Scientist: A site made mostly of strands poses a double chemical problem: its backbone needs hydrogen-bond partners, while its nonpolar side chains need shelter from water. How does a nanobody manage that on the PPC domain of Arabidopsis thaliana AT-hook motif nuclear-localized protein 18?

The target is: ANAFRCHVMEITNACDVMESLAVFARRRQRGVCVLTGNGAVTNVTVRQPGGGVVSLHGRFEILSLSGSFLPPPAPPAASGLKVYLAGGQGQVIGGSVVGPLTASSPVVVMAASFGNASYERLPLEEEEETEREID

The starting nanobody is: ELQLVESGGGLVQAGGSLTVSCAASGRTFGIRIMGWSRQAPGKERELVAGIIDNIIIVYADTVKGRFTISRDNAKNTLYLQMNSLKPEDTAMYYCAAVLVDSRLNIHQYWGQGTQVTVSG

This is the structural model for those sequences.
Amino acid sequence: ANAFRCHVMEITNACDVMESLAVFARRRQRGVCVLTGNGAVTNVTVRQPGGGVVSLHGRFEILSLSGSFLPPPAPPAASGLKVYLAGGQGQVIGGSVVGPLTASSPVVVMAASFGNASYERLPLEEEEETEREID
Amino acid sequence: ELQLVESGGGLVQAGGSLTVSCAASGRTFGIRIMGWSRQAPGKERELVAGIIDNIIIVYADTVKGRFTISRDNAKNTLYLQMNSLKPEDTAMYYCAAVLVDSRLNIHQYWGQGTQVTVSG
Repeated sequence: ANAFRCHVMEITNACDVMESLAVFARRRQRGVCVLTGNGAVTNVTVRQPGGGVVSLHGRFEILSLSGSFLPPPAPPAASGLKVYLAGGQGQVIGGSVVGPLTASSPVVVMAASFGNASYERLPLEEEEETEREID
Repeated sequence: ELQLVESGGGLVQAGGSLTVSCAASGRTFGIRIMGWSRQAPGKERELVAGIIDNIIIVYADTVKGRFTISRDNAKNTLYLQMNSLKPEDTAMYYCAAVLVDSRLNIHQYWGQGTQVTVSG
């Protein structure tokens, strides 16, 4: 069977986007790579590129959503989401999601999934010029 | 307008090794996945290996331990080192890429393929 598929998924208001995608990957025994996401989320906590953890109170529109959810034997660090959100006055706020990512509208996610495969993590190269500063 | 061109296929004896390459050119910004699929006569195309966001490598279970995927980001070239080749590995090998453009649309691109034939 074809090991690669593209999906469009809708995550219902009030549901945790992180858990919904993790369950999707586990139940199908497939790795999932999140390519885009649209919608709104609320009360988000993120780890910024500089290392700080920021709790964002209230509702935010998603500007970008990316990440992966990989079943064992992939290491847990290979799974997770990064989100960037529209802040007030044109600001962009985000980072690696810490804790739940609660939908405050329907959240539409486009993803690729893979089955019948083994996963490995590549050594990371430092890409300092691609990091964003967020106030 | 992303173009993918494979090379390096050929005839090899069972137990041998071969490296195939895929050069990406044109619009390469936004590539999220690059990988190899193969199609043997009378079979459906199947994933062989892939690299996701330059972080995660995926291998089909049938090739794990024998094949190694790698990417040279400076040259936008994807490689597949195939060792301990078996007649069952005989197939047309296709390079593929998944790209997210600036409008967040997803595009999938395929090369024309390179034939790998394993005898013996």

Colleague: We can compare each variant with the template, meaning the best design so far. The structures are predicted, and every verdict on binding is computed from their interfaces, not measured. Numbering runs sequentially along each chain, without an antibody scheme.

Scientist: What about isoleucine 33 to phenylalanine in CDR1, with valine 100 to asparagine in CDR3?

Colleague: Ile33 rests against the target's Phe4, and Val100 against its Thr36. The pair is predicted to be severely damaging. No reliable pose emerges, so contacts cannot say which substitution is responsible.

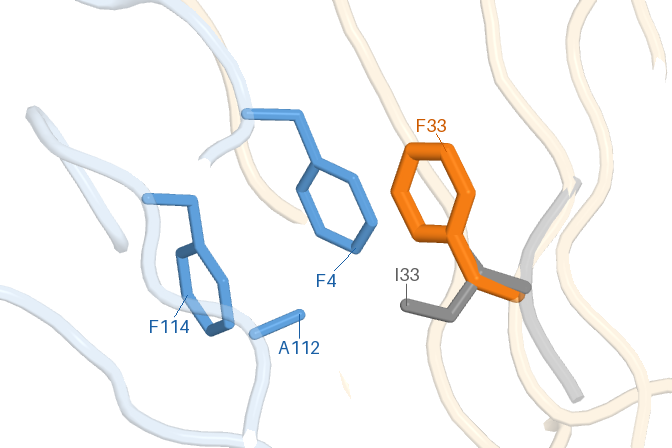
Isoleucine 33 to phenylalanine near target Phe4, Ala112 and Phe114, with the old side chain gray, the new one orange and target residues blue. The close-ups each come from a single predicted structure, whose polar contacts are dashed; some don't hold up in repeat predictions, and the text doesn't count them.

Scientist: And isoleucine 55 to tryptophan, in CDR2?

Colleague: Ile55 pairs its backbone with target Leu122 and touches Leu124. Tryptophan is predicted to be tolerated, without advantage, so the template stays. The pose shifts: Trp55 meets target Tyr119 and pairs with Glu120, while binder Ile57 takes over target Ser118 from binder Tyr59. The new pairing may roughly compensate for the old.

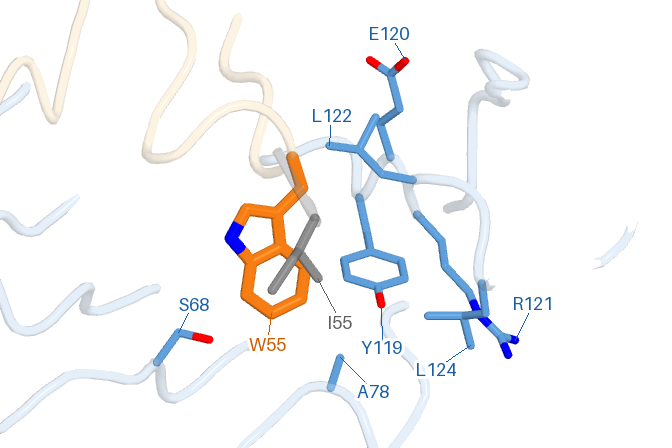
Isoleucine 55 to tryptophan, with target Tyr119, Glu120, Leu122 and Leu124.

Scientist: How does isoleucine 106 to phenylalanine fare?

Colleague: This CDR3 residue lies on the target's Leu35 and Met110. The substitution is predicted to be harmless but no better, and is not kept. The ring retains both partners and reaches target Cys6, His7, Val8 and Ala111, suggesting room for a larger hydrophobic group but little need for one.

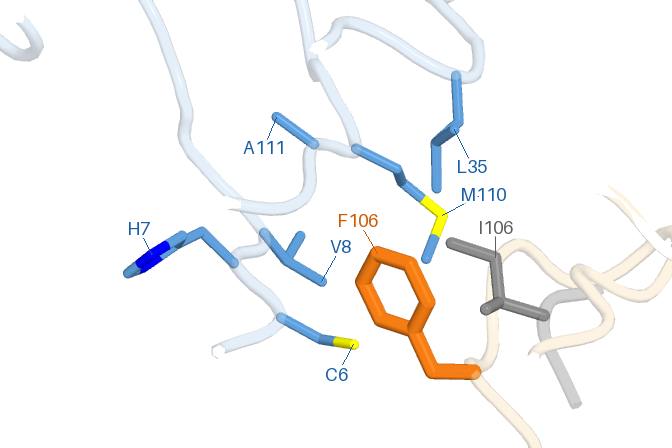
Isoleucine 106 to phenylalanine among target Cys6, His7, Val8, Leu35, Met110 and Ala111.

Scientist: What of aspartate 53 to valine with tyrosine 59 to asparagine, both in CDR2?

Colleague: Asp53 only grazes target Cys33, whereas Tyr59 pairs backbones with target Ser118 and leans on Glu120. Together they are predicted to be very harmful substitutions. The nanobody cannot be placed with confidence, leaving the cause unexplained.

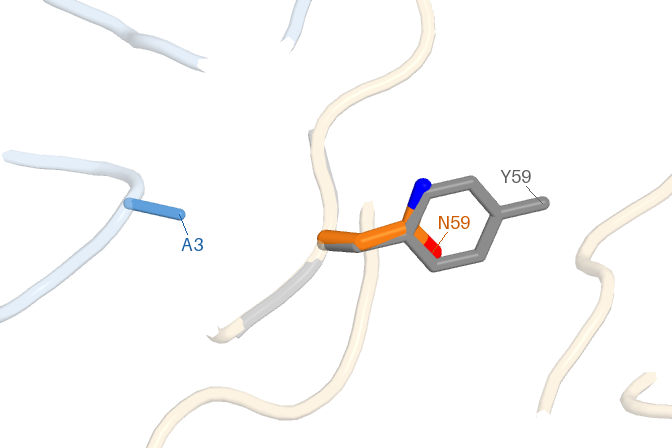
Tyrosine 59 to asparagine near target Ala3, with the old binder overlaid on the new pose.

Scientist: What does valine 58 to leucine do?

Colleague: Val58 sits against target Tyr119. Leucine is predicted to be harmful, though with some doubt, and the starting design remains the template. It contacts target Phe114 and Ala117 instead, and binder Tyr59 loses target Glu120. Compact, beta-branched valine may fit this paired stretch better.

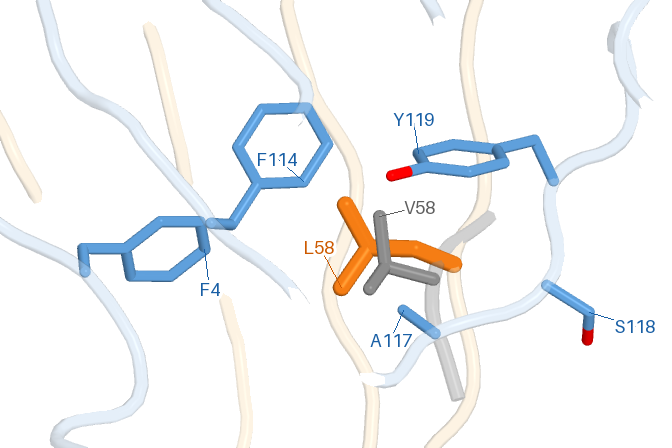
Valine 58 to leucine beside target Phe114, Ala117 and Tyr119.

Scientist: And isoleucine 57 to leucine with valine 98 to isoleucine?

Colleague: Ile57 shares a backbone hydrogen bond with target Glu120 and touches Leu122; Val98, in CDR3, meets target Phe4. This variant is predicted to be advantageous and becomes the template. Leu57 keeps the same partners, Ile98 adds target Leu35, and binder Ile33 gains target Cys33. Fuller hydrophobic packing is a plausible reason, though neither substitution can be credited alone.

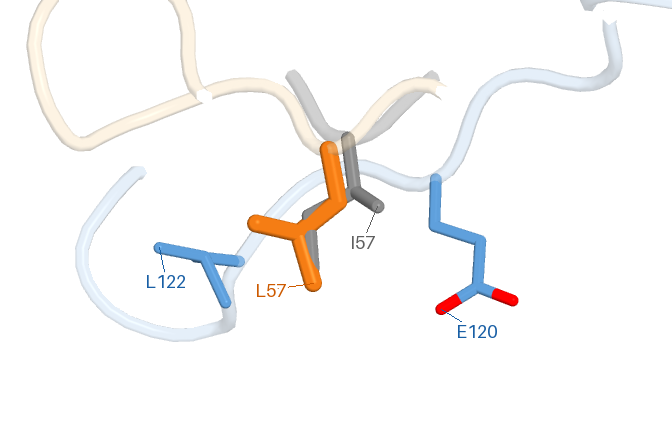
Isoleucine 57 to leucine, with target Glu120 and Leu122.

Scientist: What happens with leucine 104 to asparagine?

Colleague: Leu104, in CDR3, lies against target Thr36. Asparagine is predicted to be greatly helpful, and it joins the template. It preserves that contact and adds a hydrogen bond to the backbone of target Leu63. Its amide probably satisfies a polar group that leucine's hydrocarbon side chain cannot.

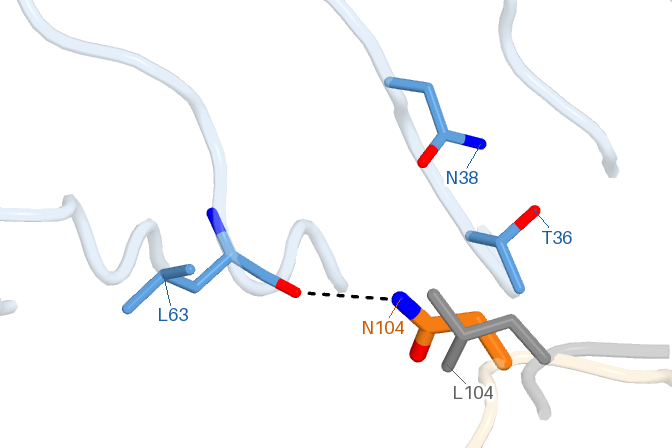
Leucine 104 to asparagine near target Thr36, Asn38 and Leu63.

Scientist: How about isoleucine 33 to valine with aspartate 53 to asparagine?

Colleague: In this template Ile33 contacts the target's Cys33 and Phe114, and Asp53 has no consistent partner. The combination is predicted to be highly damaging. Asn53 bonds to the backbone of target Gly67, but Val33 merely brushes target Cys33. Binder Arg32 also loses its bond to target Val34, and binder Leu47 leaves target Ala3. Lost packing may outweigh the new bond, but the two effects cannot be separated.

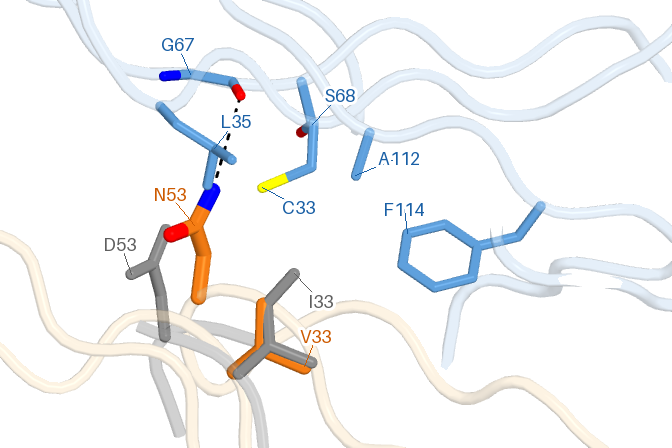
Isoleucine 33 to valine and aspartate 53 to asparagine, with target Cys33, Gly67 and Phe114.

Scientist: And leucine 57 to serine with isoleucine 98 to glutamine?

Colleague: Leu57 pairs with target Glu120 and covers Leu122, while Ile98 spans target Phe4 and Leu35. These substitutions are predicted to be very harmful together, and they yield no dependable pose. Polar side chains presumably cover those hydrophobic partners poorly, although either change could dominate.

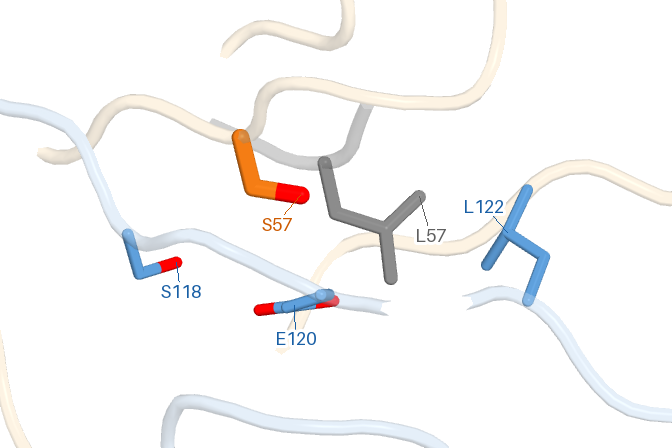
Leucine 57 to serine, with target Ser118, Glu120 and Leu122.

Scientist: What about arginine 32 to isoleucine with isoleucine 98 to leucine?

Colleague: Arg32, in CDR1, hydrogen-bonds to the backbone of target Val34 and Leu35 and lies along the latter; Ile98 touches target Phe4 and Leu35. The variant is predicted to be severely damaging. Ile32 still meets Leu35, but its side chain cannot donate hydrogen bonds, and Leu98 only skims target Ala112. Both the polar and the packing losses could contribute.

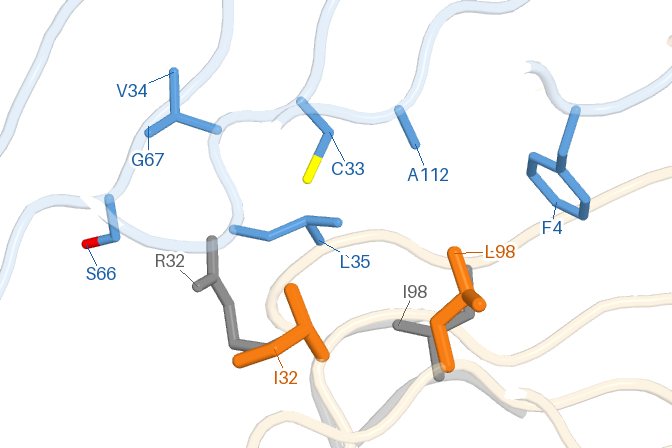
Arginine 32 to isoleucine and isoleucine 98 to leucine, with target Phe4, Val34, Leu35 and Ala112.

Scientist: And arginine 32 to tryptophan with asparagine 104 to glutamine?

Colleague: Both existing side chains bond to target backbone, Arg32 at Val34 and Leu35, Asn104 at Leu63. Replacing them is predicted to be strongly harmful. No trustworthy pose remains, so any reason is conjecture: tryptophan lacks arginine's flexible reach, and glutamine may carry its amide too far.

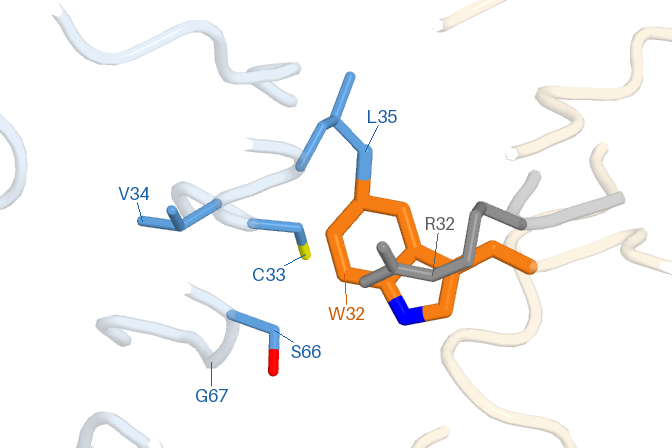
Arginine 32 to tryptophan near target Cys33, Val34 and Leu35.

Scientist: How does valine 58 to tryptophan compare with the template?

Colleague: Val58 now contacts target Phe114 and Tyr119. Tryptophan is predicted to be damaging. It bonds to the backbone of target Asn2 and Gly115 and spreads over Ala3, Phe4 and Phe114, but leaves Tyr119. Meanwhile binder Leu47 loses target Ala3, and binder Ile98 loses target Phe4. The bulky ring seems to gain contacts at its neighbors' expense.

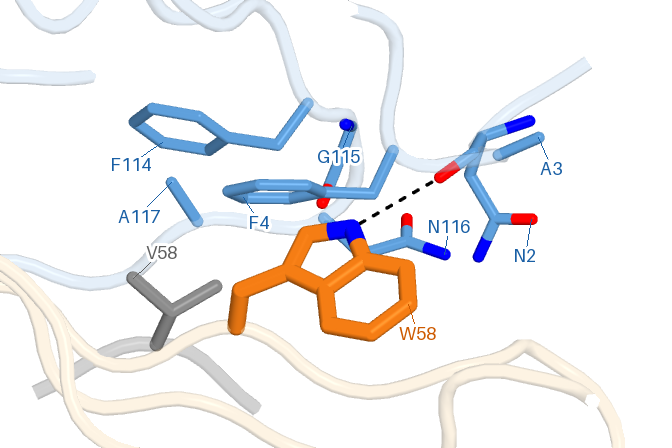
Valine 58 to tryptophan among target Asn2, Ala3, Phe4, Phe114 and Gly115.

Scientist: What does tyrosine 59 to histidine do?

Colleague: Tyr59 pairs with the backbone of target Ser118 and rests on Glu120. Histidine is predicted to be helpful and is carried forward. The backbone bond persists, while binder Leu57 takes over the packing against Glu120. The smaller ring may let this stretch settle more comfortably.

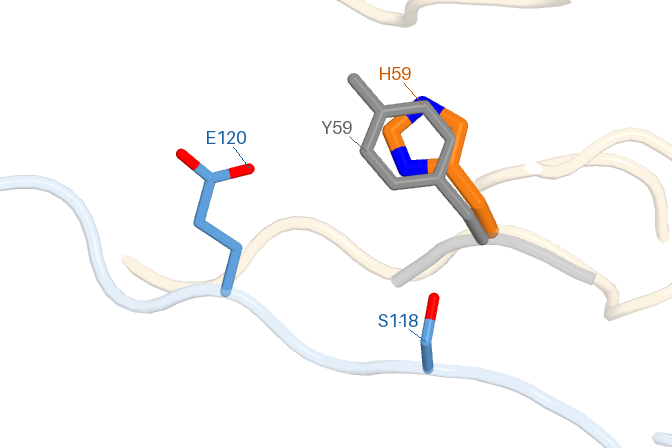
Tyrosine 59 to histidine beside target Ser118 and Glu120.

Scientist: And histidine 59 to valine?

Colleague: His59 meets the target through that backbone bond to Ser118. Valine is predicted to be harmful, so histidine stays. The bond survives, but binder Ile33 and Leu47 lose target Phe114, and binder Ile98 loses target Phe4. New CDR1 contacts with the target's terminal Asp135 apparently fail to compensate. This position may act indirectly, through packing elsewhere.

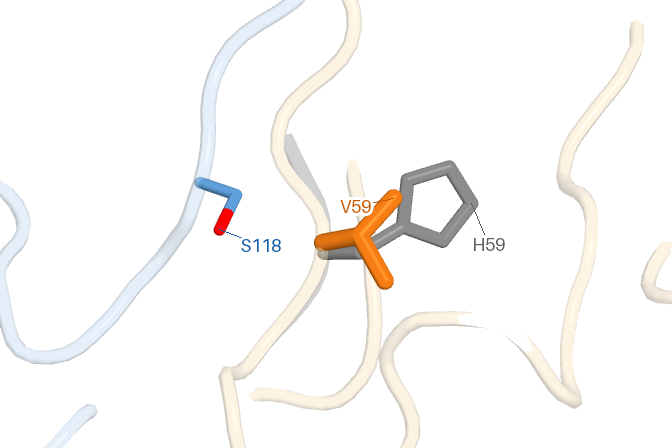
Histidine 59 to valine, with target Ser118.

Scientist: Which design ranks highest overall?

Colleague: The one combining isoleucine 57 to leucine, tyrosine 59 to histidine, valine 98 to isoleucine and leucine 104 to asparagine. Together these are predicted to be highly advantageous over the start, with a confidently modelled interface.

Its sequence is: ELQLVESGGGLVQAGGSLTVSCAASGRTFGIRIMGWSRQAPGKERELVAGIIDNIILVHADTVKGRFTISRDNAKNTLYLQMNSLKPEDTAMYYCAAILVDSRNNIHQYWGQGTQVTVSG

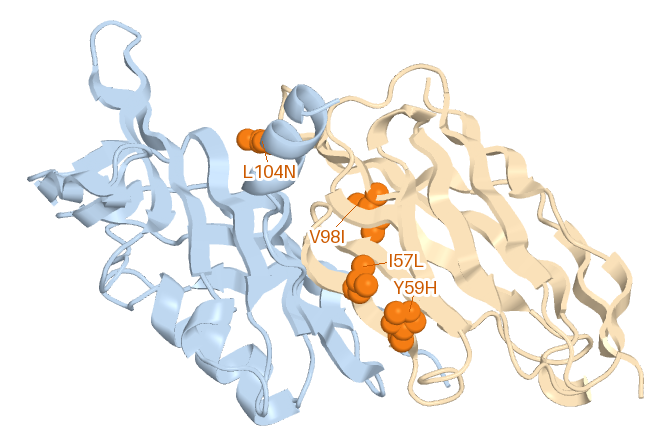
The whole final complex, with the target pale blue, the binder pale orange and side chains that differ from the start as orange spheres.

Scientist: So what does this target want from a binder?

Colleague: The predictions favor a CDR2 that pairs like a strand, with binder positions 55, 57 and 59 bonding to the backbone of target Leu122, Glu120 and Ser118. Among the side chains compared, they prefer compact valine at 58 and histidine at 59.

They also favor aliphatic cover, with binder Ile33 and Ile52 over target Cys33 and Phe114, binder Leu57 on target Leu122, and binder Ile98, Val100 and Ile106 around target Leu35. Binder Arg32 and Asn104 supply polar side chains that reach the target's backbone.

Aromatic bulk is tolerated at binder positions 55 and 106, but more contacts do not guarantee better predicted binding. The predictions argue against enlarging 58 and, on the evidence of paired substitutions only, against replacing Arg32, resizing Ile33 or making 57 and 98 polar.